# Point mutations in a minibinder against a Fusibacter N-acetyltransferase

The target was an N-acetyltransferase from an unclassified Fusibacter.

Target sequence: MVRDELHRLKTDKIAFKGLSMDVLDEMHGYASNELVSKFIGWQLSTSRSDTKKHLDGLLKRQLAGTFKYASVVENESGKHIGTAMIFAIDQEAEHAEIGYVIGLDHWNKGYGAAIVNLLKTYAFETLKMNKLFARVVAVNRSSSKILMKNGFELEAVLKDYYKIDGVMRNCEYYTVYHPTLK

Starting minibinder sequence: MTKRELRRLKRRLQRSYDRFLMRMYDINRFQGRNGKDPRKLNREFYALMDVFDDFFLGIMKAFKKLI

The two are predicted to dock like this:
């Protein structure tokens, strides 16, 4: 079995590794956190069993080849601190969507920008994509800033797309093009 | 169908399933924040998603044999 190039990517601070059931407890730590759920849109996990079912689903989709996932590992500690993903891969139109989550204890350390950079590198160099998409709930200015640092620009606003805590929120689509294809 | 045509069909089904998944997650992820019981929502959601994921995995395995 040939390992996916996605799982070989790293920076001086983080590395991508293959996702497995071994990360369940670390994943449950952030999956059950209301603030993380609020801002990234993951369904709040109410038990370890919920998190296990979620992770099992991710592994099935990875095996089926629909979503590509990476465990994000902090180099200093060796801990799984989040998940990175590429999905909705359209080889004909040459675009894909990216996403990520980082556990609350690991925010504000530049890890989000590093994750987006690695996903961008993989998508453009390995998958040969022309264009990448990322969705942001409009209140999440940190994700917007991280994307813009990686060259993403706001392309579309879907007004009143989400209802969160009784309040209507916009969905923002940020995009970036392959540097030589513009 | 040729192997090239089968690969194209497989990719189209994969993209369709990804869009379906995102829609399911969009529907579910905010209901617990809008007054719905998150335990009940999770139970219902994962029961449905387990069936869909198993079915789609079976489809992808079938393509692997054909290509």
């Amino acid at each position: 079995m040939v390992r996916d190039e996605l799982h070989r990517l790293k920076t001086d601070k983080i590395a991508f590794k293959g996702l497995s059931m071994d990360v369940l407890d670390e994943m449950h730590g952030y999956a059950s956190n209301e603030l993380v759920s609020k801002f990234i849109g993951w369904q709040l996990s109410t038990s370890r069993s919920d998190t296990k079912k979620h992770l099992d689903g991710l592994l099935k989709r990875q095996l089926a080849g629909t979503f590509k996932y990476a465990s994000v590992v902090e180099n200093e500690s060796g801990k799984h601190i989040g998940t990175a993903m590429i999905f909705a891969i359209d080889q004909e139109a040459e675009h894909a969507e990216i996403g990520y989550v980082i556990g609350l204890d690991h925010w504000n350390k530049g890890y989000g920008a590093a994750i987006v950079n690695l996903l961008k590198t993989y998508a453009f160099e390995t998958l040969k994509m022309n264009k990448l998409f990322a969705r942001v709930v409009a209140v999440n200015r940190s994700s917007s800033k991280i994307l813009m640092k990686n060259g993403f620009e706001l392309e579309a606003v879907l007004k009143d797309y989400y209802k969160i805590d009784g309040v209507m929120r916009n969905c923002e689509y940020y995009t970036v093009y392959h540097p030589t294809l513009k | 169908m040729t192997k090239r045509e089968l690969r194209r069909l497989k990719r189209r089904l994969q993209r369709s399933y990804d869009r379906f998944l995102m829609r399911m997650y969009d529907i579910n992820r905010f209901q617990g924040r809008n007054g719905k019981d998150p335990r009940k929502l999770n139970r219902e959601f994962y029961a449905l998603m387990d069936v869909f994921d198993d079915f789609f995995l079976g489809i992808m395995k079938a393509f692997k044999k054909l290509i």

All structures and outcomes below were computed, and none reflects a measured affinity.

## Step 1: D26N

The starting design served as the reference. Its D26, in helix 1, formed a salt bridge with target R135. D26N was predicted to impair binding severely and was discarded. The variant could not be placed reliably on the target. Asparagine keeps the size of aspartate but lacks its charge, suggesting that the ion pair mattered.

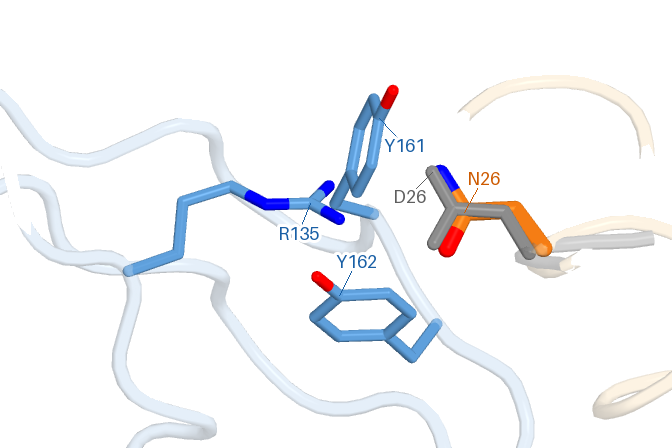
D26N overlaid on the reference pose near target R135, Y161 and Y162, with the old side chain gray, the new one orange and target residues blue. Here and below, any dashes link polar atoms that lie close in one sampled model; the text goes by what most predictions agree on, which may be fewer bonds.

## Step 2: R33F

Binder R33, in helix 1, paired with target D165 and lay against the like-charged target K38. R33F ranked lower and was dropped. F33 found no consistent partner. Binder P38 and R39 left target T46, while hydrogen bonds to target Q43 shifted from N42 to the binder backbone. Losing the salt bridge probably outweighed any relief of repulsion from K38.

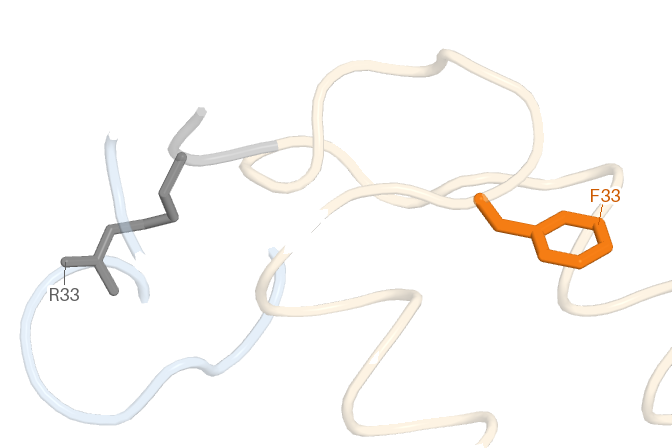
R33F, with the old binder overlaid on the new pose and no target residue near enough to draw.

## Step 3: D50A

In helix 2, binder D50 formed a salt bridge with target K60 but also sat near the acidic target D56. D50A was predicted to be strongly deleterious and was not kept. No dependable binding mode emerged, so the attraction to K60 was probably worth more than the repulsion from D56 cost.

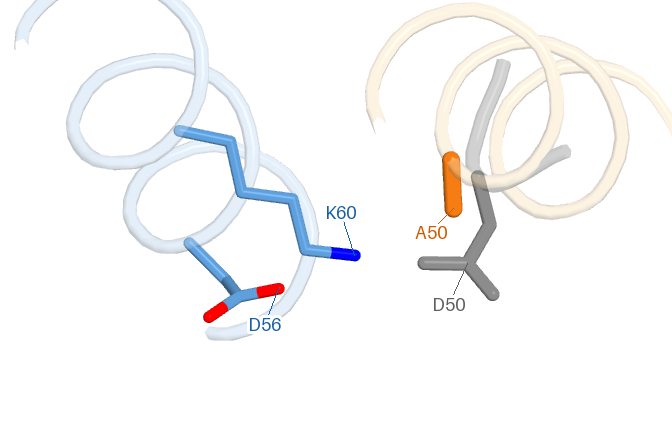
D50A overlaid on the reference pose, with target D56 and K60.

## Step 4: N42S

Binder N42, in helix 2, rested against target Q43 and D50, hydrogen-bonding to both and to the backbone of target L44. With N42S the design ranked far lower, and the reference stood. The variant's position on the target was uncertain. Serine is probably too short to bridge these partners as an amide can, through both donor and acceptor groups.

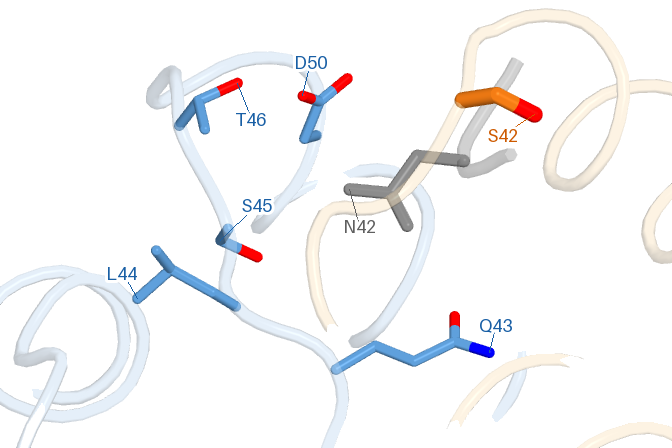
N42S beside target Q43, L44, S45, T46 and D50.

## Step 5: D53N

Binder D53, in helix 2, touched target K60 and R61 and formed a salt bridge with the latter. A large impairment of binding was predicted for D53N, which was set aside. The complex could not be modelled with confidence. Since the side chain changed little in shape, this basic patch appeared to need a negative charge.

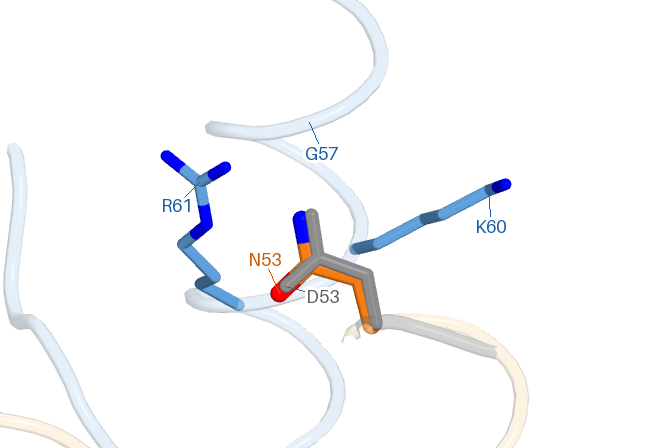
D53N overlaid on the reference pose, with target G57, K60 and R61.

## Step 6: D50V

D50V placed a branched hydrophobic side chain where binder D50 had paired with target K60, close to target D56. It ranked far lower and was rejected. As with alanine, no reliable placement was found. Two nonpolar residues of different size had fared alike, pointing to the missing carboxylate as the likely cause.

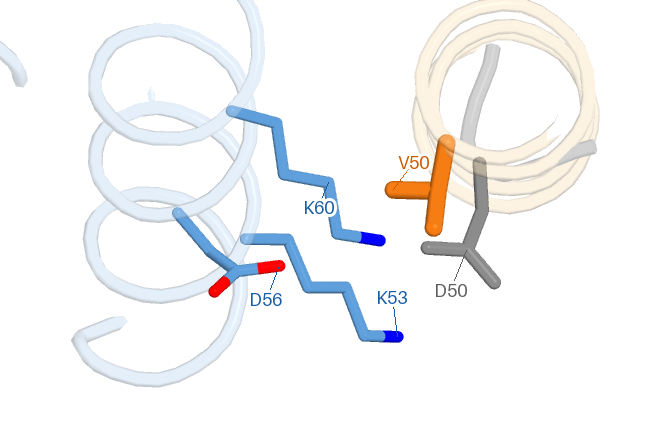
D50V overlaid on the reference pose, with target K53, D56 and K60.

## Step 7: R39N

Binder R39, in helix 2, leaned against target T46. R39N was predicted to be strongly deleterious, leaving the reference unchanged. N39 gained a hydrogen bond to T46, while binder P38 lost contact with that residue and binder N42 no longer rested against target D50. The new bond may have come at the expense of neighbouring packing, although these changes did not readily explain so large a drop.

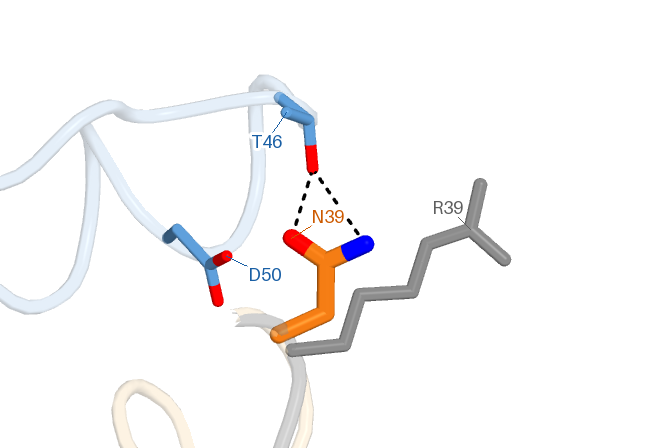
R39N beside target T46 and D50.

## Step 8: D18S

Binder D18, in helix 1, lay against target T66, F67 and A88 and hydrogen-bonded to the A88 backbone. D18S was predicted to improve binding and became the reference.

S18 retained the hydrogen bond and the contacts with T66 and F67. Binder Q14, R15 and Y17 gained contacts with target G65, A88 and T66, respectively. Further away, binder R33 and P38 lost packing contacts, and N42 lost its hydrogen bond to target Q43. A small neutral side chain probably suited this partly nonpolar site better than a carboxylate with no countercharge.

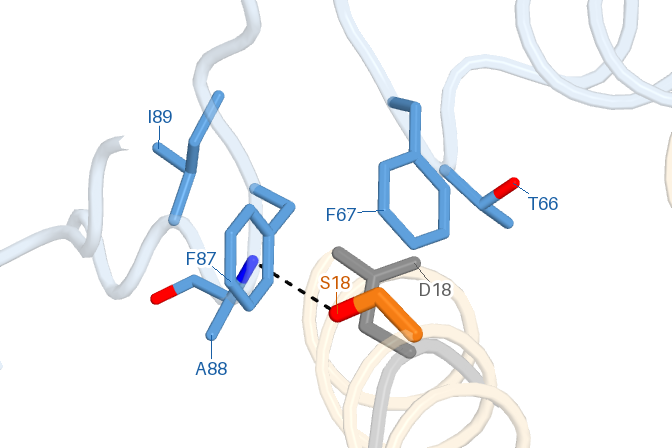
D18S among target T66, F67, F87, A88 and I89.

## Step 9: D26V

D26V, made on the D18S reference, replaced the binder aspartate that paired with target R135. The design ranked far lower and was abandoned. It had no well-defined binding mode. Neither a polar amide nor a hydrophobic group had substituted for D26, strengthening the inference that its charge was required.

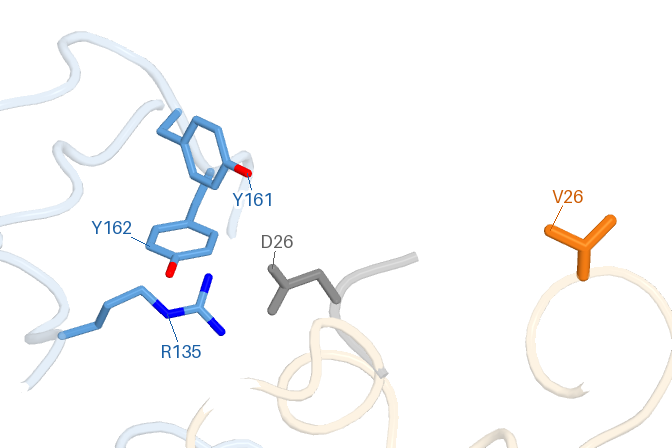
D26V overlaid on the reference pose, with target R135, Y161 and Y162.

## Step 10: R39A

In the current reference, binder R39 only grazed target L44. R39A was predicted to be neutral and was not adopted. A39 made marginal contact with target T46. Binder S18, M22 and Y25 gained interactions with target F87, M85 and H54, respectively, while binder R19 and R43 lost salt bridges to target D90 and D50.

Arginine thus seemed dispensable here. The penalty for R39N may have been specific to asparagine or to the starting design on which it was tested.

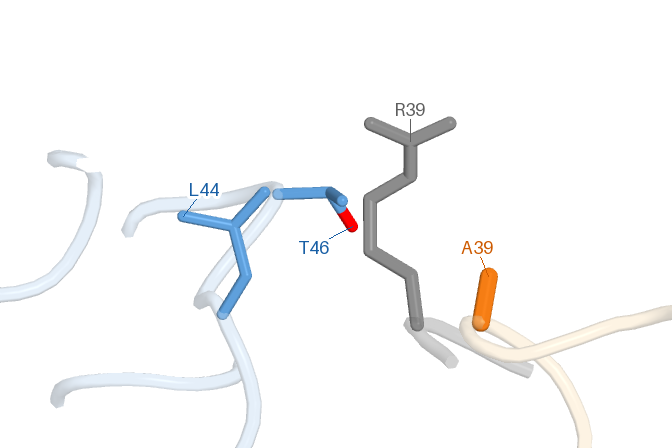
R39A near target L44 and T46.

## Step 11: R29Q

Binder R29, in helix 1, contacted target G41. After R29Q, the ranking was essentially unchanged and the reference was retained. Q29 lay against target W42 instead. Binder S18 reached target F87, and binder R19 lost its salt bridge with target D90. Either long polar side chain could apparently rest on this loop, with no evident need for charge.

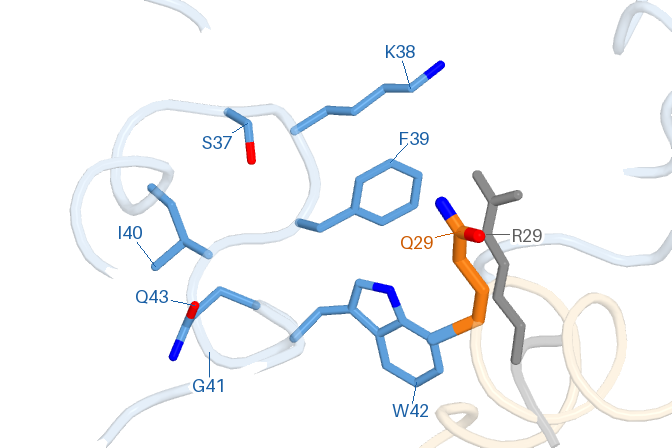
R29Q along the target segment from S37 to Q43, including G41 and W42.

## Step 12: D53N

D53N was tested again, now alongside S18, where binder D53 lay against target R61 and formed a salt bridge with it. The mutation was predicted to impair binding and was again discarded, though the penalty was smaller than in step 5. N53 touched target K60 without engaging R61. Binder L57 also reached K60, but these contacts apparently could not replace the ion pair.

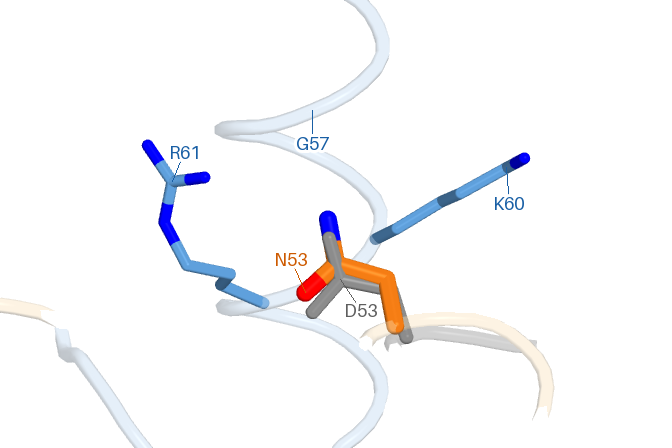
D53N near target G57, K60 and R61.

## Step 13: R15S

Binder R15, in helix 1, stretched across target A88, I89 and D90 and formed salt bridges with target D90 and E92. The predicted effect of R15S was neutral, so it was not carried forward. S15 hydrogen-bonded to the I89 backbone. Binder M22, Y46 and D53 gained contacts, whereas binder Q14, R19 and N28 lost some. The gains may have offset the losses, or the ion pairs at this loop may have contributed little.

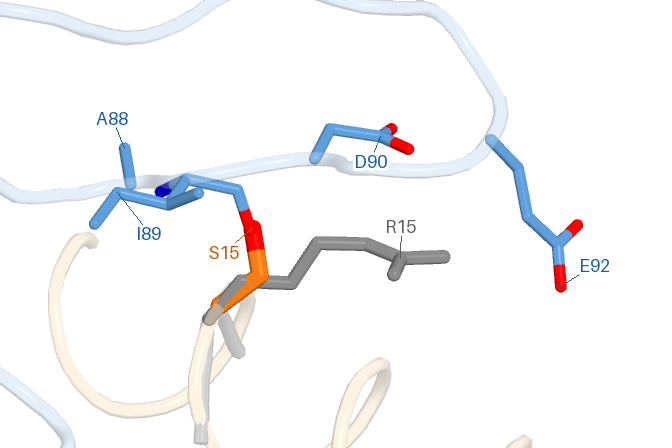
R15S beside target A88, I89, D90 and E92.

## Step 14: F30Q

Binder F30, in helix 1, made nonpolar contacts with target Y162 and I164. F30Q ranked higher and joined D18S in the new reference. Q30 stayed against Y162, gave up I164 and formed a hydrogen bond to the backbone of target K163. Binder R15 and R19 lost salt bridges to target E92 and D90, respectively.

Binder S18, M22 and Y25 gained the same interactions as in the neutral step 10. The likelier source of the benefit was therefore the amide, which could satisfy a backbone group along the target strand as a phenyl ring could not.

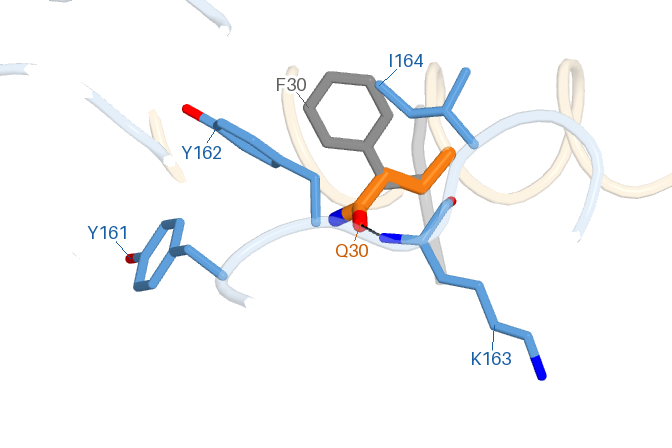
F30Q against target Y161, Y162, K163 and I164.

## Step 15: Y46L

Binder Y46, in helix 2, lay across target D50, K53 and H54. Y46L was predicted to impair binding severely and was not retained. No trustworthy arrangement of the complex was obtained. Leucine probably lacked the reach and broad aromatic face needed to cover this polar stretch of target helix.

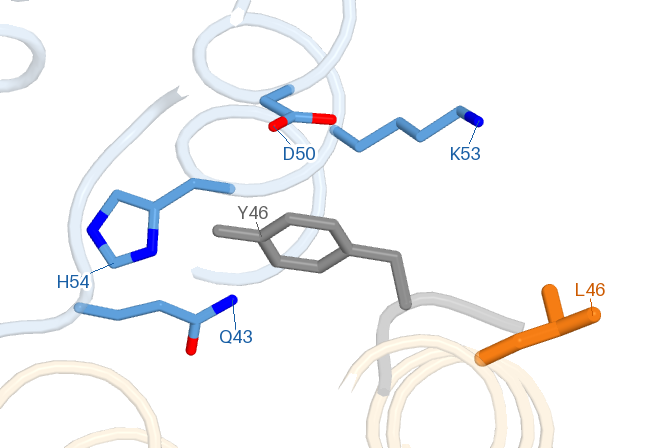
Y46L overlaid on the reference pose, with target Q43, D50, K53 and H54.

## Final design and the target's preferences

The best design carried D18S and F30Q. It ranked far higher than the starting design, and its interface was predicted with confidence.

Final sequence: MTKRELRRLKRRLQRSYSRFLMRMYDINRQQGRNGKDPRKLNREFYALMDVFDDFFLGIMKAFKKLI

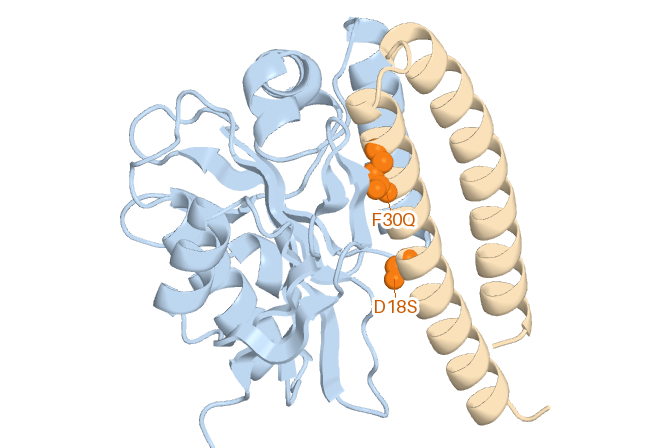
The final complex, with the target pale blue, the binder pale orange and the side chains differing from the start as orange spheres.

The predictions favored acidic binder residues opposite the target's basic ones: D26 facing R135, D50 facing K60 and D53 facing R61. They also favored binder R33 opposite target D165, the N42 amide between target Q43, L44 and D50, and the aromatic Y46 across target D50, K53 and H54. Binder L21, M22, Y25, F56 and L57 supplied further packing over target F67, F87, R61 and A64 but were not tested.

Both predicted gains came from neutral polar residues that hydrogen-bonded to the target backbone: a small serine at binder position 18, reaching A88, and a longer glutamine at position 30, reaching K163. Binder R15 and R29 tolerated the replacements tried, and position 39 tolerated alanine.

The predictions argued against neutralizing the acidic residues at binder positions 26, 50 and 53, shortening N42, exchanging Y46 for leucine or R33 for phenylalanine, and, at least in the starting design, placing asparagine at position 39.